# Substitutions in a minibinder against a DUF3037 domain-containing protein

A proline in a strand near the N terminus marks the binding site on the target, a DUF3037 domain-containing protein from Actinomycetes. Helix 2 of an 89-residue minibinder lies across its ring, while the following loop and helix 3 meet a more polar neighbouring surface. Every structure and binding outcome described here comes from computation, and none from experiment.

Target sequence: MTRLPYQYVVLRCVPRAEREEFVNVGIVLRSQAADHLEAAFAVDAARVRALAPDLDLDELDAALQTVCDVASGREGGGLPRLGDDGRRFGWLSAPRSTVVRPGPVHSGLTDDPAAEVQRLLDRLVR

Starting binder sequence: SRRERFRRVIGSLERMAEYAIRDPDLSPEGRARAEAQLEYARALFEEAVQDASEVRNAFDEIAEFFPPDDPELRRLAAEFERHFREVFQ

A model of the two together, with the target as the first chain:
Amino acid sequence: MTRLPYQYVVLRCVPRAEREEFVNVGIVLRSQAADHLEAAFAVDAARVRALAPDLDLDELDAALQTVCDVASGREGGGLPRLGDDGRRFGWLSAPRSTVVRPGPVHSGLTDDPAAEVQRLLDRLVR
Amino acid sequence: SRRERFRRVIGSLERMAEYAIRDPDLSPEGRARAEAQLEYARALFEEAVQDASEVRNAFDEIAEFFPPDDPELRRLAAEFERHFREVFQ
């Protein structure tokens, strides 16, 4: 099986940026060679509440759903019009000052990008 | 050709990774990570992933193996930048 290159970011919940604290809540992965772009989330309510007791978890979930919508190519309704998966990954991986924001871009090799998303989620988020 | 220019960009990434791999002070885990970067660079060429952001990110990850003021990093980075511009300018 040929191992294909990919890039990913871990999505972080950052309730108060000045404290430099966060909890990992998701993965966005792109492999151009595999024509694959995918976002996946796993929110641990106990860890998020420990960090930010007053954070509205429904609003967090809505922010993560927006990430998923952009990753799937959905446009309109306030979503950016990006047109292709390279630009979508660029938007999803760009530094932001919002409560949900990406960490650094990392790279890897996989023979199955969908399985890799789940593996990364298990190792880095859950 | 564009493929020949891309070969040169990837070649500069390979040289950076190979230099990092030769560091006798790397831990086994650090060596495995550096070797993975060499393999990643080769995969970018094999799959013809001519995406400026992916190639730039590969450079950034390999550069992390060097001290910030490393003279060899400076030299290798200059080589990379020349070839990068030939493909993505």
């Amino acid at each position: 099986m040929t191992r294909l290159p990919y890039q990913y970011v871990v999505l972080r919940c950052v309730p108060r940026a000045e404290r430099e604290e966060f909890v990992n809540v998701g993965i966005v992965l792109r492999s151009q060679a595999a024509d694959h772009l995918e976002a996946a989330f796993a929110v641990d309510a106990a860890r998020v509440r420990a960090l930010a007791p007053d954070l509205d978890l429904d609003e967090l979930d809505a922010a993560l759903q927006t990430v998923c919508d952009v990753a799937s190519g959905r446009e309109g309704g306030g979503l950016p019009r990006l047109g292709d998966d390279g630009r979508r990954f660029g938007w999803l991986s760009a530094p932001r000052s919002t409560v949900v924001r990406p960490g650094p871009v990392h790279s890897g090799l996989t023979d199955d990008p969908a399985a890799e998303v789940q593996r990364l989620l298990d190792r880095l988020v859950r | 050709s564009r493929r020949e220019r891309f070969r040169r960009v990837i070649g500069s990434l390979e040289r950076m990774a190979e230099y990092a791999i030769r560091d006798p002070d790397l831990s086994p885990e650090g060596r495995a990570r550096a070797e993975a970067q060499l393999e990643y660079a080769r995969a970018l060429f094999e799959e013809a992933v001519q995406d400026a952001s992916e190639v730039r990110n590969a450079f950034d990850e390999i550069a992390e193996f060097f001290p910030p003021d490393d003279p060899e990093l400076r030299r290798l980075a200059a080589e990379f930048e020349r070839h990068f511009r030939e493909v993505f300018q």

Each mutant is made from, and compared with, the template, meaning the best design so far. Residues belong to the binder unless assigned to the target.

## A to R at position 43, V to Y at 49, E to S at 54 and 61

A43 in helix 2 rests on target P5, and V49 in the loop on target Q32. In helix 3, E54 touches target Q7, while E61 meets target H106 and hydrogen-bonds to the backbone and side chain of target S107. The combination is predicted to be severely damaging, and no reliable pose emerges. Arginine may crowd the proline and serine may fall short of target S107, but these effects cannot be separated.

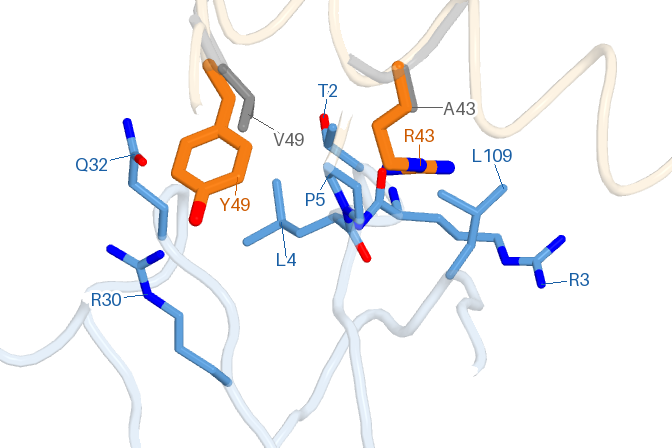
V to Y at position 49 and A to R at 43, overlaid on the template pose near target P5 and Q32, with old side chains gray, new ones orange and target residues blue. Each close-up shows one of several predicted models, with close polar atoms joined by dashes; the text counts only contacts that most of the models share.

## E to Q at position 61

Here an amide replaces the carboxylate that bonds to target S107. This is predicted to be damaging, and the binder's placement becomes uncertain. Glutamate accepts hydrogen bonds through both terminal oxygens, which probably suits the serine's hydroxyl and backbone NH better.

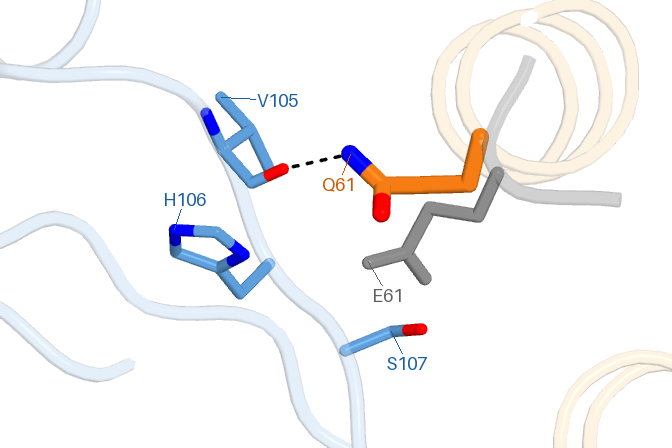
E to Q at position 61, beside target V105, H106 and S107.

## Q to S at position 37, L to M at 44, S to H at 53, E to H at 61

Q37 in helix 2 and S53 in helix 3 only graze target S107 and Q7, respectively. L44 covers target P5, and E61 bonds to target S107. Changing them together is predicted to be damaging. The new contacts cannot be assigned, though losing the glutamate is a plausible contributor.

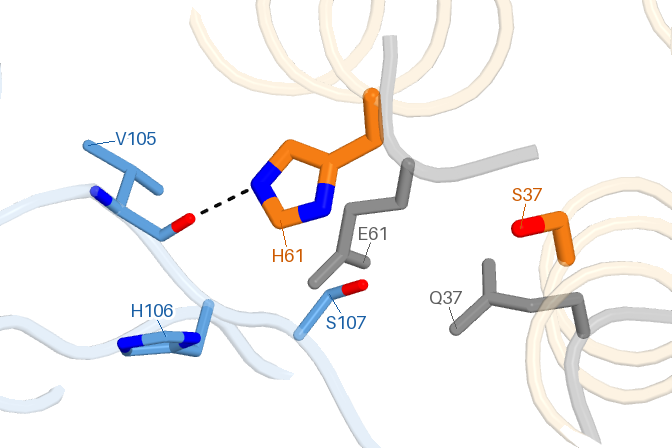
E to H at position 61 and Q to S at 37, with target V105, H106 and S107.

## E to Y at position 47

E47, at the end of helix 2, lies against target L4, P5 and A33. Tyrosine is predicted to be advantageous and enters the template. It keeps those contacts, reaches target T2 and hydrogen-bonds to its backbone, while neighbouring E46 also gains packing and a hydrogen bond with that threonine. An aromatic ring likely suits this nonpolar patch better than a charge does.

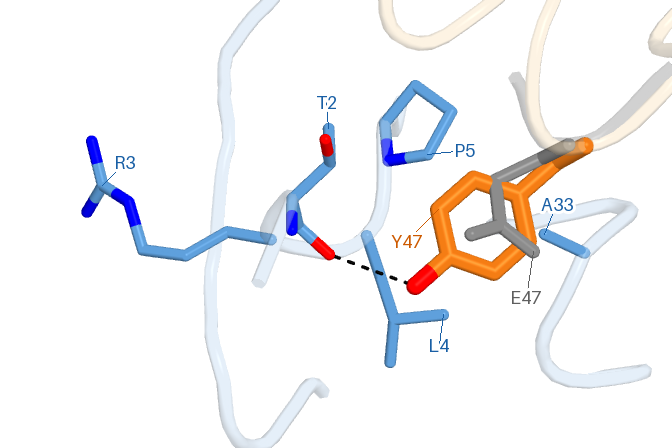
E to Y at position 47, among target T2, L4, P5 and A33.

## Y to L at position 40

Y40 in helix 2 bridges target P5 and the target strand carrying S107, G108 and L109. Leucine is predicted to be highly damaging, leaving no dependable model of the complex. A shorter, branched side chain presumably cannot span both segments.

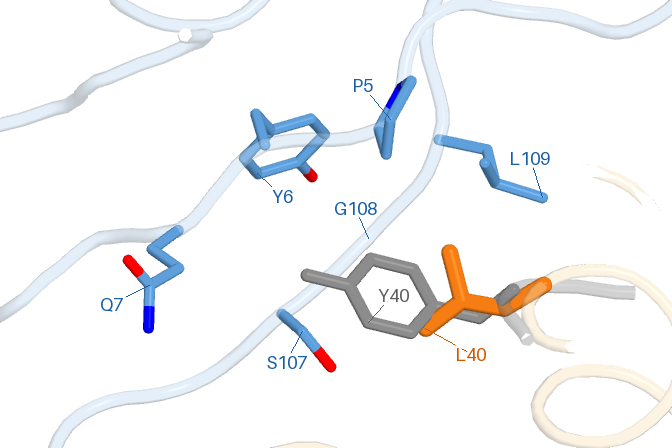
Y to L at position 40, overlaid on the template pose by target P5 and S107 to L109.

## E to F at position 39, V to Q at 49, D to E at 51, E to Q at 54

In the current template, E39 of helix 2 touches target L109, V49 target Q32, and E54 target Q7, while D51 in the loop brushes target R30 and Q32. This mutant is predicted to be strongly damaging and cannot be placed with confidence. One possible cost is the loss of an acid near target R3, its salt-bridge partner in the starting design.

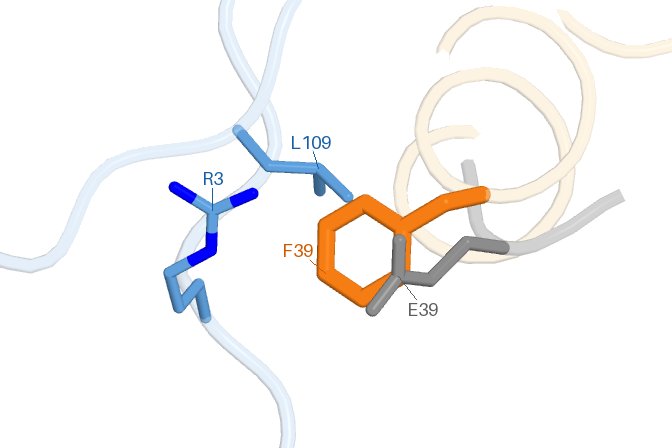
E to F at position 39, overlaid on the template pose near target R3 and L109.

## E to D at position 39, E to A at 46, E to K at 54, E to L at 61

These glutamates contact target L109, T2, Q7 and S107, respectively. Replacing all four is predicted to be severely damaging, with no trustworthy pose. Leucine's side chain cannot hydrogen-bond to target S107, and lysine may be repelled by target R30, although neither effect is isolated.

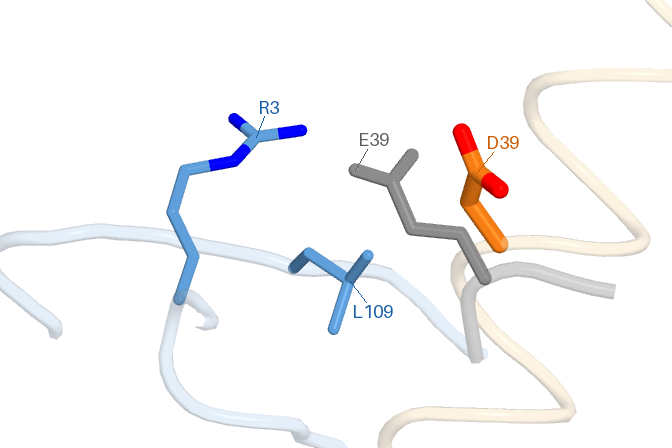
E to D at position 39, overlaid on the template pose near target R3 and L109.

## L to F at position 44, E to R at 46, Q to R at 50, E to D at 54

L44 sits on target P5, E46 bonds to target T2, Q50 in the loop skims target Q32, and E54 meets target Q7. The set is predicted to be very damaging, and its bound geometry is unresolved. Extra bulk over the proline, or positive charge near the target's arginines, could be responsible.

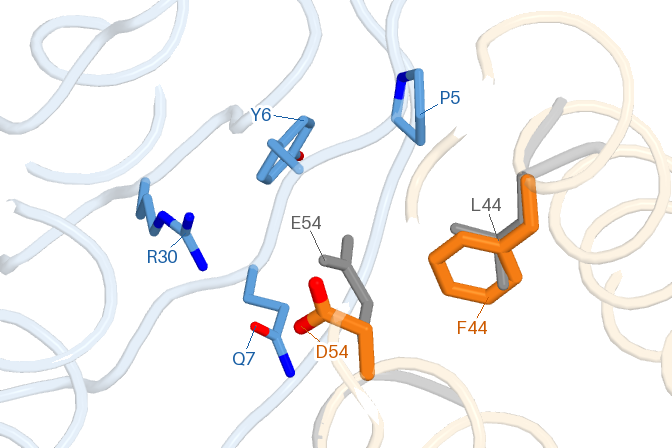
E to D at position 54 and L to F at 44, overlaid on the template pose with target P5, Y6, Q7 and R30.

## Y to S at position 47

Y47 covers target T2, L4, P5 and A33 and bonds to the threonine's backbone. Shrinking it to serine is predicted to be damaging. S47 reaches only target P5, and E46 loses target T2. V49 gains target A33 and S53 a backbone hydrogen bond to target Q7, but these apparently do not make up for the ring.

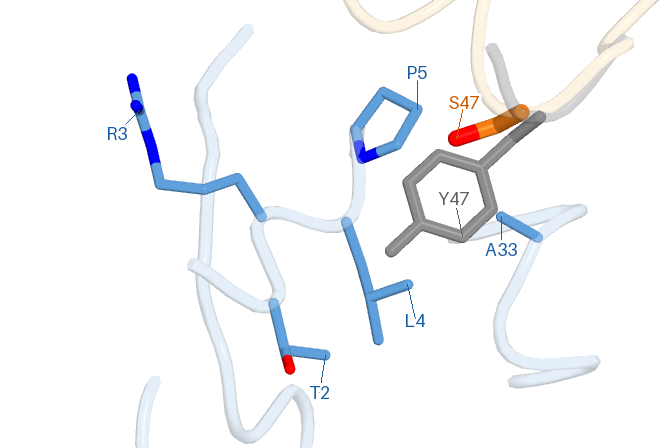
Y to S at position 47, among target T2, L4, P5 and A33.

## V to L at position 9, E to A at 46, E to F at 54, D to R at 60

V9 in helix 1 and D60 in helix 3 make no lasting target contact, whereas E46 bonds to target T2 and E54 touches target Q7. Together the substitutions are predicted to be advantageous, and all are carried forward.

F54 spreads over target Y6, Q7, R30 and Q32, and R60 hydrogen-bonds to the backbone of target V105. A46 still touches target T2 without bonding, and L9 stays out of the interface. Y40 gains a hydrogen bond to the backbone of target Y6, and the S53 backbone gains one to target Q7. Broader packing and added hydrogen bonds are likely explanations, but no single substitution can be credited.

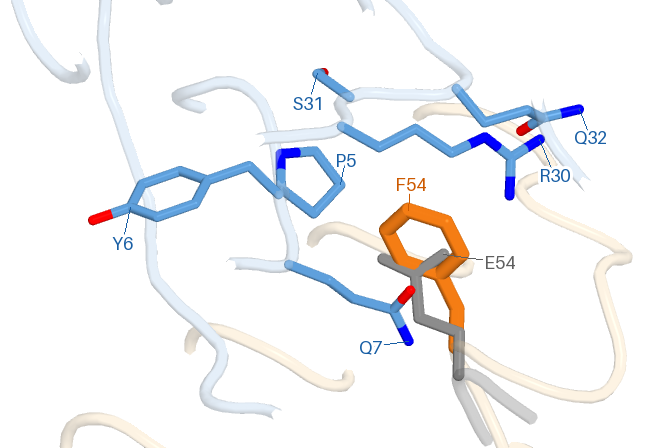
E to F at position 54, facing target Y6, Q7, R30 and Q32.

## Y to Q at position 40, F to K at 54

Y40 spans target P5 and S107 to L109 and bonds to the backbone of target Y6, while F54 covers the patch around target Q7 and R30. Exchanging both rings for flexible polar chains is predicted to be severely damaging. No credible pose remains, probably because so much packing surface is removed.

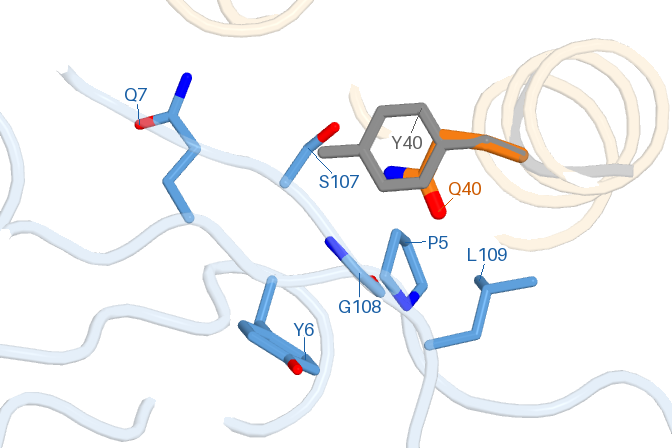
Y to Q at position 40, overlaid on the template pose by target P5, Y6 and S107 to L109.

## A to F at position 48, E to D at 81

Neither A48 in the loop nor E81 in helix 4 touches the target consistently. The pair is predicted to be advantageous and joins the template. The new residues make no persistent target contact either, so the contacts do not explain the gain.

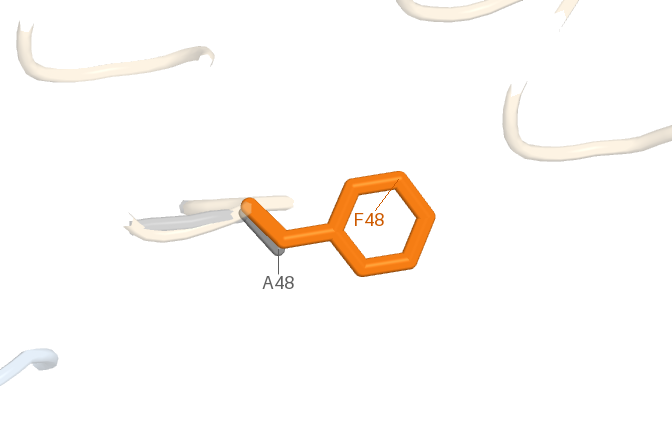
A to F at position 48, with no target residue near enough to draw.

## Y to E at position 47

Y47 now lies along target T2 to P5 and A33, bonded to the threonine's backbone. Restoring glutamate is predicted to be damaging. E47 keeps only target L4, P5 and A33, and A46 loses target T2, although A43 picks up target L109. Tyrosine's reach toward the target's N terminus thus seems to matter in this template too.

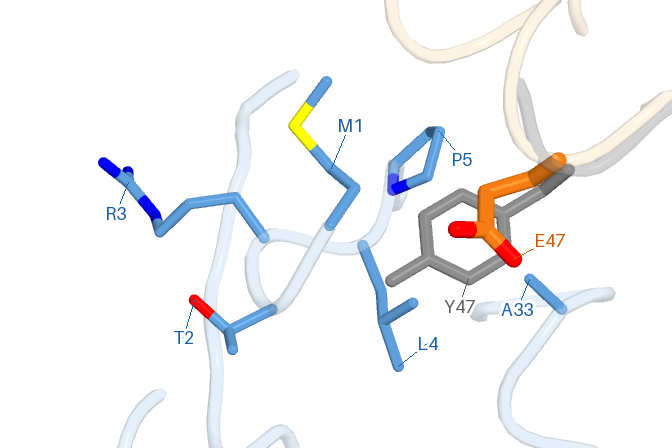
Y to E at position 47, with target M1 to P5 and A33.

## E to R at position 61

E61 holds both the backbone and the side chain of target S107. Reversing its charge is predicted to be damaging. R61 bonds instead to the backbone of target V105, and R60 loses its own bond there. Arginine, a hydrogen-bond donor, appears to compete with its neighbour while abandoning the serine.

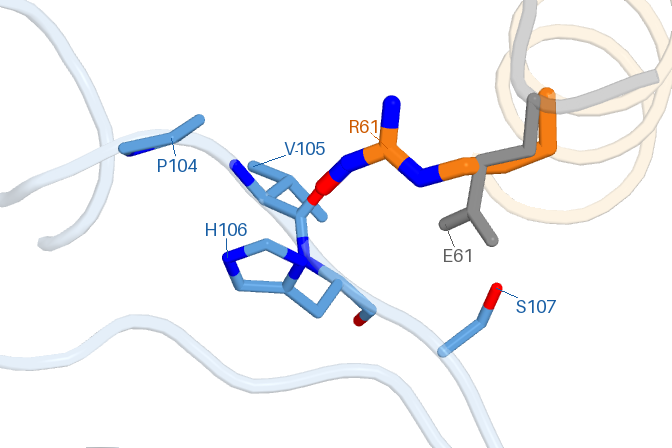
E to R at position 61, along target P104 to S107.

## Y to L at position 47, D to E at 51

Y47 covers the target's N-terminal patch, and D51 forms a salt bridge with target R30. This double substitution is predicted to be strongly damaging. L47 keeps most of the packing but loses target R3 and the hydrogen bond to target T2. E51 retains the salt bridge and adds contact with target Q32. The missing hydroxyl may contribute, but such modest changes do not fully explain so large a loss.

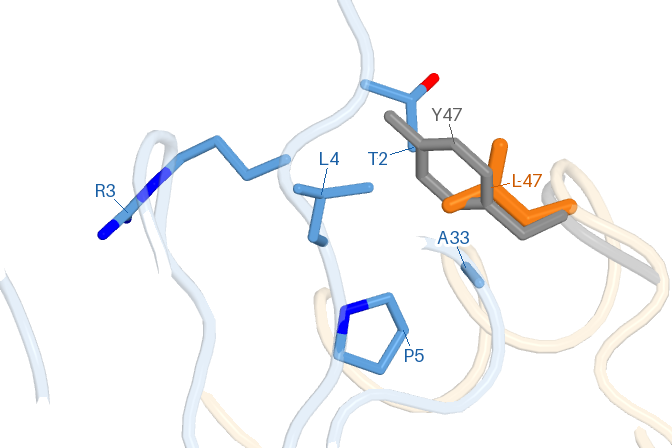
Y to L at position 47, with target T2 to P5 and A33.

## S to N at position 53, N to K at 57

In helix 3, S53 bonds through its backbone to target Q7, and N57 leans on target V105. Enlarging both is predicted to be highly damaging. N53 keeps the backbone bond and K57 bonds to the backbone of target V105, but R60 loses its bond there and E61 loses its bonds to target S107. Lysine may be disrupting this polar network, though it is not tested alone.

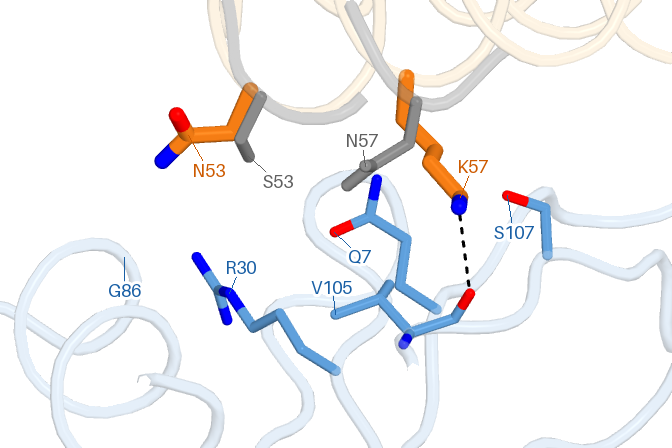
N to K at position 57 and S to N at 53, near target Q7, V105 and S107.

## S to A at position 12, Y to F at 40, V to S at 49, E to Q at 61

S12 in helix 1 has no stable target contact. Y40 bonds to the backbone of target Y6, V49 touches target Q32, and E61 bonds to target S107. The combined change is predicted to be severely damaging.

F40 keeps much of the packing, trading target L109 for Q7, but lacks the backbone bond. Q61 holds only the side chain of target S107, S49 bonds to target Q32, and A12 remains uninvolved. F54 and N57 gain hydrogen bonds to target Q7 as S53 loses its own, and the salt bridges from E39 and D51 to target R3 and R30 disappear. Glutamine at 61, already unfavorable alone, probably accounts for part of the loss.

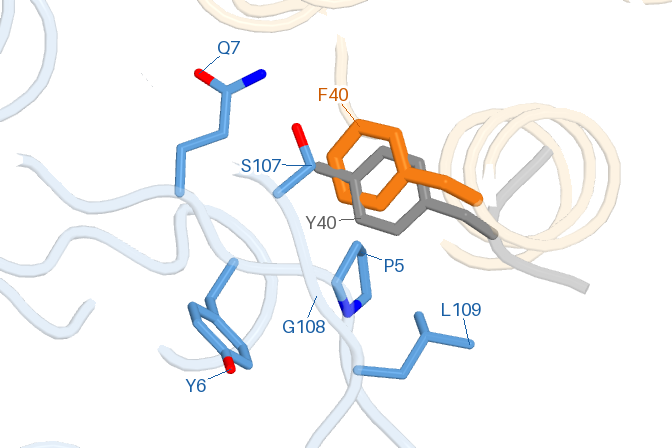
Y to F at position 40, between target P5 to Q7 and S107 to L109.

## What the predictions favor

The best design is the template completed by A to F at position 48 and E to D at 81. It also carries L9, A46, Y47, F54 and R60, has a confidently modelled interface, and is predicted to bind far better than the start.

Final binder sequence: SRRERFRRLIGSLERMAEYAIRDPDLSPEGRARAEAQLEYARALFAYFVQDASFVRNAFREIAEFFPPDDPELRRLAAEFDRHFREVFQ

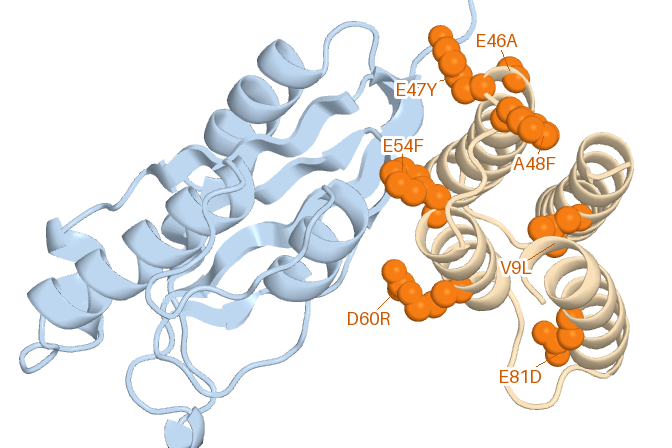
The final complex, with the target pale blue, the binder pale orange and side chains that differ from the start as orange spheres.

The predictions favor tyrosines flanking target P5. Y40 bridges to the target's S107 strand, Y47 extends to target T2, and each hydrogen-bonds to target backbone. Glutamate is preferred at 61, as an acceptor for target S107. Single substitutions support all three choices.

The remaining preferences rest on contacts and combined substitutions: A43 and L44 over the proline, an aromatic ring at 54 against target Y6, Q7, R30 and Q32, N57 and R60 at target V105, and acids at 39 and 51 facing target R3 and R30. The predictions disfavor removing either tyrosine ring or neutralizing or reversing the charge at 61. More tentatively, they argue against added bulk at 43 or 44 and against lysine at 54 or 57.